# Editing an antibody against a GRF-like zinc ribbon protein

The target was a GRF-like zinc ribbon domain-containing protein from Aspergillus, possibly a single domain of it.

Target sequence: MDPTSPHWAIRKAPRCLTCGSETRHRRTSRNNPNGNAGRPLYECTNSKCLKFSCFGDMRGVLMENPACNCSSLLHSRLQIAGRDRQYPRALHYTCAVGRCSYFSYLTNERDEKIIYTDPILAPAEMARRGL

Starting antibody Fv, numbered sequentially along each chain: VH: QVQLVQSGAEVKKPGASVKVSCKASGYTFTNSVISWVRQAPGQGLEWMGVIKVDGITRYAQKLQGRVTMTTDTSTSTAYMELRSLRSDDTAVYYCARRFFVGMDVWGQGTTVTVSS VL: DIQMTQSPSSLSASVGDRVTITCRASEDIDITLSWYQQKPGKAPKLLIYAIDFLHTGVPSRFSGSGSGTDFTLTISSLQPEDFATYYCQQNYEQSTFGQGTKLEIK

All structures and binding outcomes here were predicted by computation, and none was measured.

## 1. VH F100P and VL D30N

Pairing VH F100P with VL D30N was predicted to weaken binding. In CDR-H3, VH Phe100 had rested against target Met58, Val61, Leu74 and His75, hydrogen-bonding to His75 through its backbone. Proline, which has no backbone NH, lost that bond and lay against target Val61, Leu62 and Met63. In CDR-L1, neutral VL Asn30 gave up aspartate's salt bridge to target Arg99 and its bonds to the Arg11 and Lys12 backbone. Either loss could have mattered.

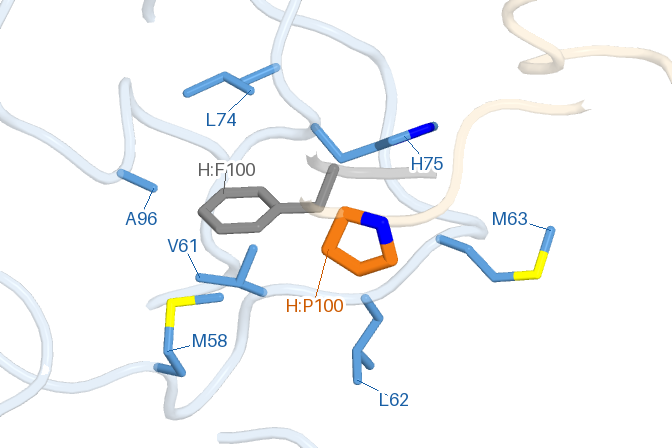
VH F100P near target Met58, Val61, Leu74 and His75, with the old side chain gray, the new one orange and target residues blue. Only one of the repeated predictions is pictured each time, with dashes for its possible hydrogen bonds; the discussion ignores those that don't recur across predictions.

## 2. VH K52I and R58Y

With VH K52I and R58Y in CDR-H2, the mutant ranked worse than the template, still the starting antibody. VH Lys52 had hydrogen-bonded to target Asn69 and the Ala67 backbone, which isoleucine's side chain cannot do. VH Tyr58 left target Ser71, and both new residues settled against Leu73. Greasy contact apparently made a poor substitute for polar bonds here.

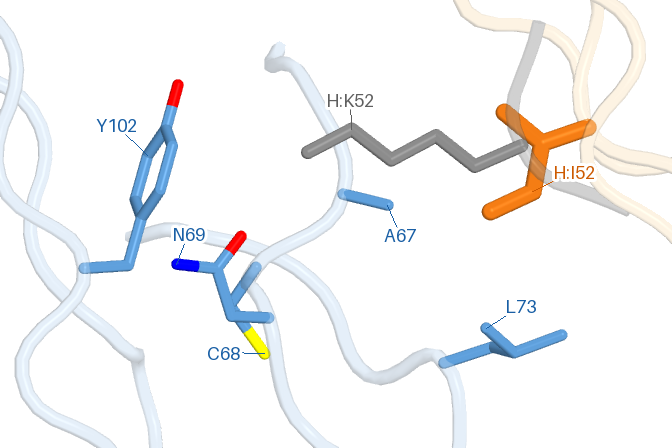
VH K52I beside target Ala67, Asn69 and Leu73.

## 3. VH R98K and F99Y

The CDR-H3 edits VH R98K and F99Y left predicted binding about the same, and neither was kept. Like arginine, VH Lys98 hydrogen-bonded to the backbone of target Ser72 and Leu73, while VH Tyr99 preserved the ring's contact with target Met63. Similar chemistry seemed to do a similar job.

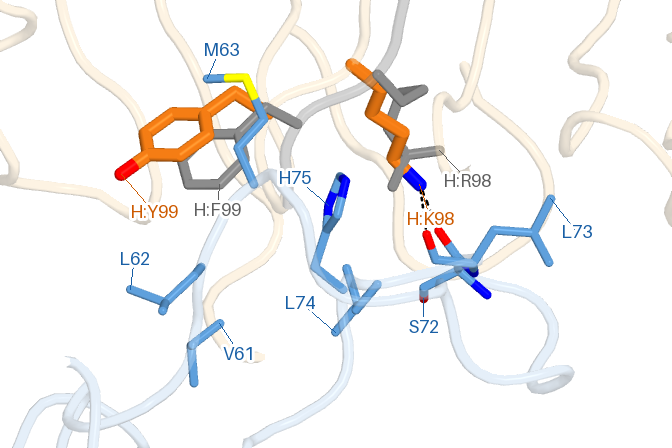
VH R98K and F99Y near target Met63, Ser72 and Leu73.

## 4. VH V33H and VL N91D

VH V33H and VL N91D together ranked far worse. In CDR-H1, VH Val33 had only grazed target Ala67 and Leu73; in CDR-L3, VL Asn91 had bonded to target Ser72 through its own backbone. The mutant could not be placed reliably on the target, so crowding by histidine or a partly buried aspartate charge remained conjectures.

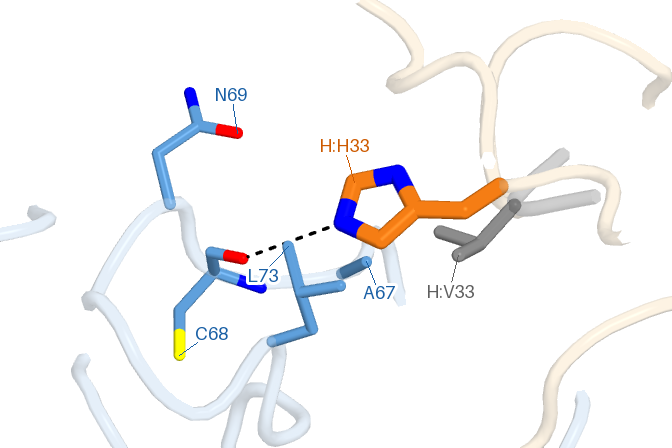
VH V33H beside target Ala67 and Leu73.

## 5. VH I56T and VL N91F

Combining VH I56T with VL N91F was predicted to strengthen binding, making this mutant the template. In CDR-H2, the smaller VH Thr56 kept contact with target Leu73 but released Asn69. VL Phe91 retained the backbone bond to target Ser72, which needs no particular side chain. The gains lay elsewhere: VH Val33 met target His75, VH Phe99 reached Val61, and VH Arg58 bonded to the Ser71 backbone. The interface may have settled more snugly, though neither edit could be credited alone.

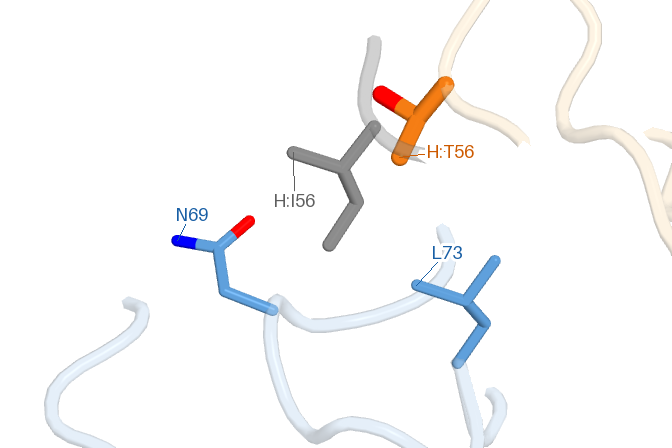
VH I56T beside target Asn69 and Leu73.

## 6. VH R58T and VL D52E

The mutant carrying VH R58T and VL D52E ranked worse. VH Thr58 still bonded to the target's Ser71 backbone but lacked arginine's contact with Leu73. In CDR-L2, VL Asp52 had formed a salt bridge with target Arg11, which the longer glutamate scarcely reached. Conserving a charge did not conserve its geometry.

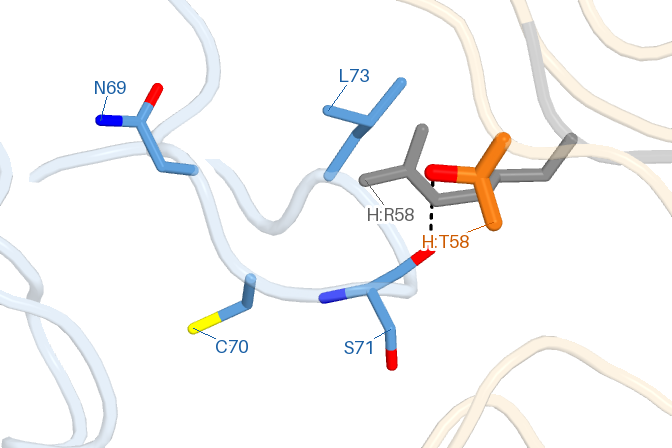
VH R58T near target Ser71 and Leu73.

## 7. VL D30Q and Y92Q

Introducing VL D30Q and Y92Q was predicted to diminish binding. VL Gln30 touched target Lys12 but lost the bonds to the Arg11 and Lys12 backbone. In CDR-L3, VL Tyr92 had hydrogen-bonded to target Lys12 and leaned on Arg99. Glutamine bonded to target Ser71, Ser72 and Arg99, but without the ring's packing or the Lys12 bond. Both edits thus loosened the hold around target Lys12, a plausible cause.

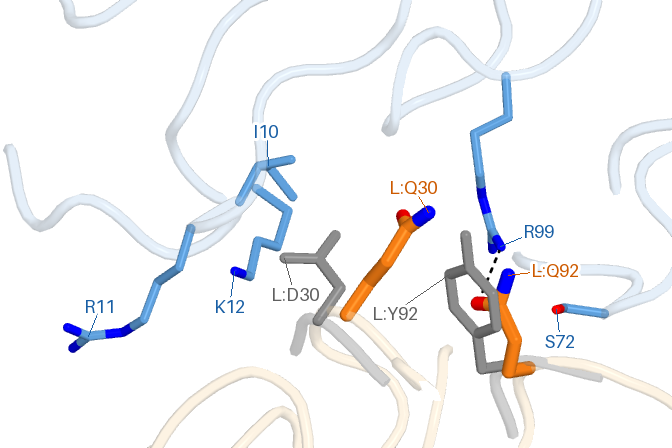
VL D30Q and Y92Q near target Arg11, Lys12, Ser72 and Arg99.

## 8. VH R58Q and VL I51Y

VH R58Q with VL I51Y ranked worse than the template. VH Gln58 reproduced arginine's contacts with target Ser71 and Leu73. In CDR-L2, VL Tyr51 packed against and hydrogen-bonded to target Arg11, which isoleucine had only brushed. These contacts did not explain the decline, but losses nearby might: VL Asp30 let go of the target's Arg11 backbone, and VH Arg98 of its Leu73 backbone.

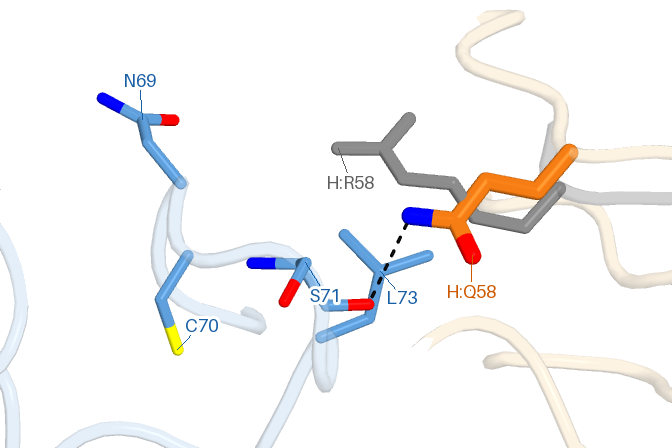
VH R58Q near target Ser71 and Leu73.

## 9. VH F100M and VL D28Y

Together, VH F100M and VL D28Y were predicted to weaken binding sharply. VH Phe100 had covered target Met58, Val61 and Leu74, and VL Asp28 in CDR-L1 had lain against target Lys12. No trustworthy complex emerged. Flexible methionine may have filled the hydrophobic patch less well than a ring, or tyrosine may have suited the basic lysine less well than an acid.

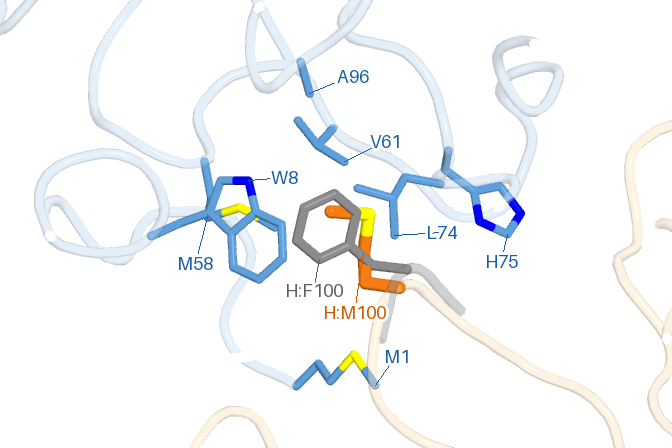
VH F100M among target Met58, Val61, Leu74 and His75.

## 10. VL F53I and E93D

With VL F53I and E93D, the mutant ranked better and became the template. In CDR-L2, VL Phe53 had touched target His7, Ala9 and Met58, whereas isoleucine merely skimmed Trp8. In CDR-L3, the shorter VL Asp93 kept the hydrogen bond to target Ser71. Meanwhile VH Phe100 reached target Val97, VL Ile31 met Arg11, and the VL Asp28 backbone bonded to Lys12. Trimming these side chains perhaps let their neighbours sit closer.

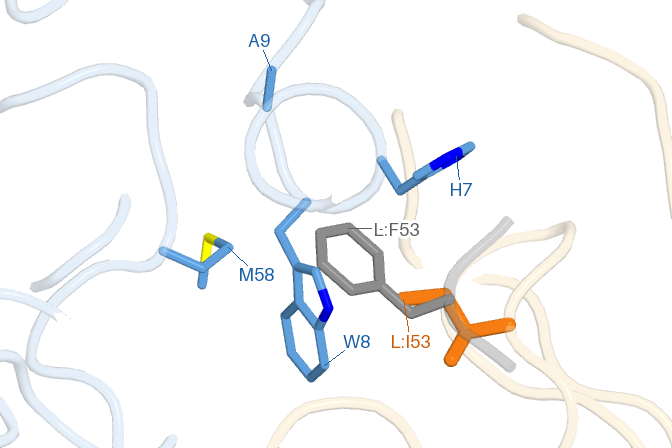
VL F53I near target His7, Trp8, Ala9 and Met58.

## 11. VH R98Q and VL I31F

VH R98Q plus VL I31F was predicted to boost binding, and both were carried forward. VH Gln98 kept the bond to the target's Ser72 backbone, though not to Leu73. In CDR-L1, VL Phe31 exchanged isoleucine's contact with target Arg11 for the nonpolar Ala9, Ile10 and Val97. CDR-H3 shifted too: VH Phe99 met target His75, VH Phe100 moved from Val97 to Ala96, and VH Val101 touched Leu74. Broader hydrophobic packing was a likely reason, although the edits were not separated.

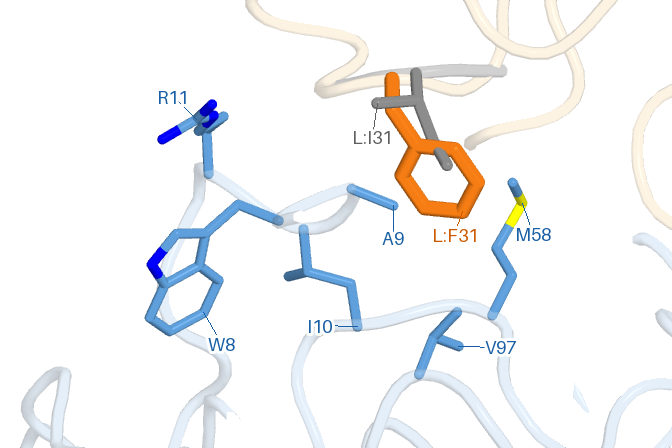
VL I31F among target Ala9, Ile10, Arg11 and Val97.

## 12. VH T56K and VL D30T

The pair VH T56K and VL D30T ranked far worse. VH Lys56 gained a hydrogen bond to target Asn69, which threonine had hardly approached, but VH Lys52 lost its own bonds to Asn69 and the Cys68 backbone, suggesting competition between the lysines. VL Thr30 kept only contact with target Lys12. Like asparagine and glutamine before it, it failed to bond to the target backbone as aspartate had.

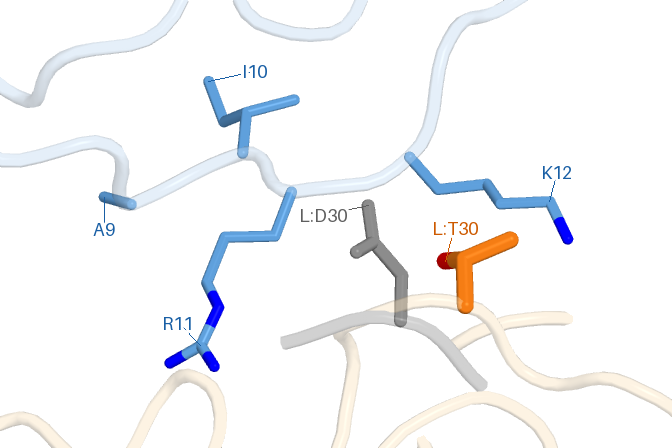
VL D30T beside target Ile10, Arg11 and Lys12.

## 13. VL F31Y and I53Y

Installing VL F31Y and I53Y was predicted to diminish binding. VL Tyr31 held target Ile10 and Val97 but lost Ala9. VL Ile53 lay against target Met58 in this template; tyrosine instead touched Met1 and Trp8 and hydrogen-bonded to Ser5. VH Phe100 also lost its bond to target His75 and its contact with Ala96. The larger, more polar side chains may have disturbed the hydrophobic patch.

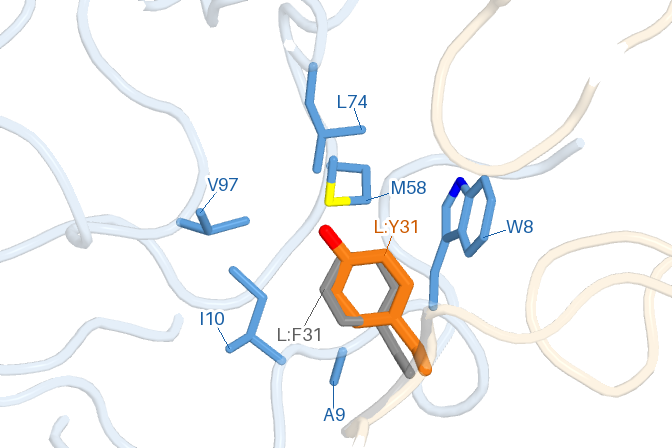
VL F31Y near target Ala9, Ile10 and Val97.

## 14. VH K52L and VL T32W

The mutant with VH K52L and VL T32W ranked far worse. VH Lys52 had bonded to target Asn69 and the Ala67 and Cys68 backbone, a role leucine, like isoleucine earlier, could not fill. In CDR-L1, VL Thr32 had lightly touched target Arg99, and tryptophan may not have fitted there. The predicted complex was too uncertain to test either explanation.

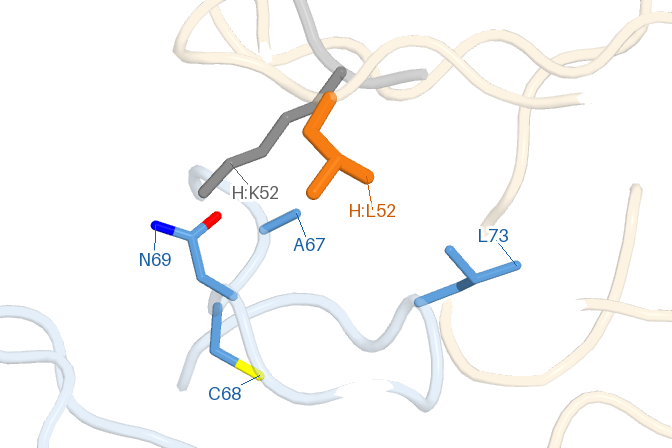
VH K52L near target Ala67, Cys68, Asn69 and Leu73.

## 15. VH F99Y and VL D93R

VH F99Y combined with VL D93R was predicted to weaken binding greatly. VH Tyr99 stayed against target Leu62 and Met63 and bonded to the Val61 backbone, but lost packing with Val61 and His75. VL Arg93 dropped the bond to target Ser71, bonding through its backbone to Ser72 instead. Since F99Y had appeared tolerable in mutant 3, the charge reversal was the stronger suspect, though the template had since changed.

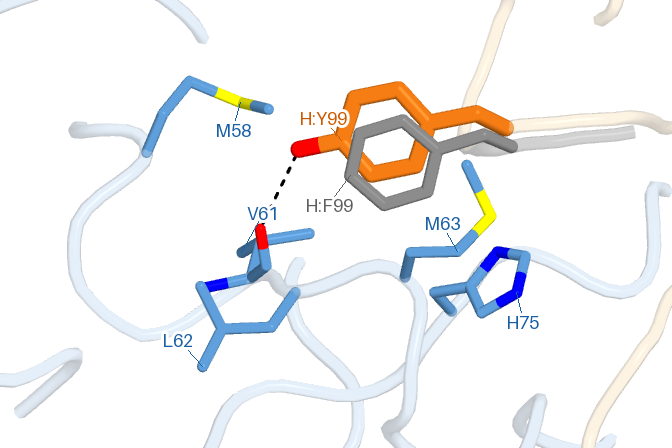
VH F99Y near target Val61, Leu62, Met63 and His75.

## The best design and what the target favors

Mutant 11 was the best overall and ranked far better than the start, with a confidently predicted interface. It carried VH I56T and R98Q, and VL I31F, F53I, N91F and E93D.

Final sequence: VH: QVQLVQSGAEVKKPGASVKVSCKASGYTFTNSVISWVRQAPGQGLEWMGVIKVDGTTRYAQKLQGRVTMTTDTSTSTAYMELRSLRSDDTAVYYCARQFFVGMDVWGQGTTVTVSS VL: DIQMTQSPSSLSASVGDRVTITCRASEDIDFTLSWYQQKPGKAPKLLIYAIDILHTGVPSRFSGSGSGTDFTLTISSLQPEDFATYYCQQFYDQSTFGQGTKLEIK

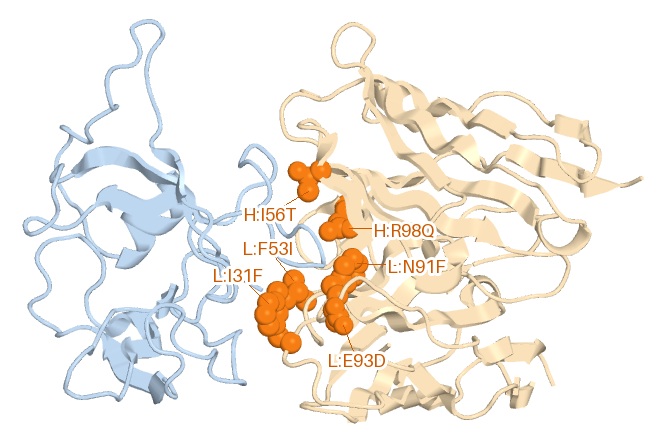
The whole final complex, with the target pale blue, the antibody pale orange and side chains that differ from the start as orange spheres.

Because edits came in pairs, preferences at single positions were inferences. The predictions favored phenylalanines over the target's nonpolar loop surface: VH Phe99 on Val61, Leu62, Met63 and His75; VH Phe100 on Met58, Val61, Leu74 and Ala96; and VL Phe31 on Ala9, Ile10 and Val97. Alongside them, compact VL Ile53 met target Met58.

Around this patch, they favored well-placed polar groups. VH Lys52 donated hydrogen bonds to the target loop from Ala67 to Asn69, while VH Arg58, VH Gln98 and VL Asp93 engaged Asn69, Ser71 and Ser72. VL Asp30 held the target's Arg11 and Lys12 backbone, and VL Tyr92 spanned Lys12 and Arg99.

The predictions argued against aliphatic residues at VH 52, a competing lysine at VH 56, replacing VH Phe100 or VL Asp30, and a positive charge at VL 93. New peripheral contacts tended not to pay when the established hydrogen bonds were lost.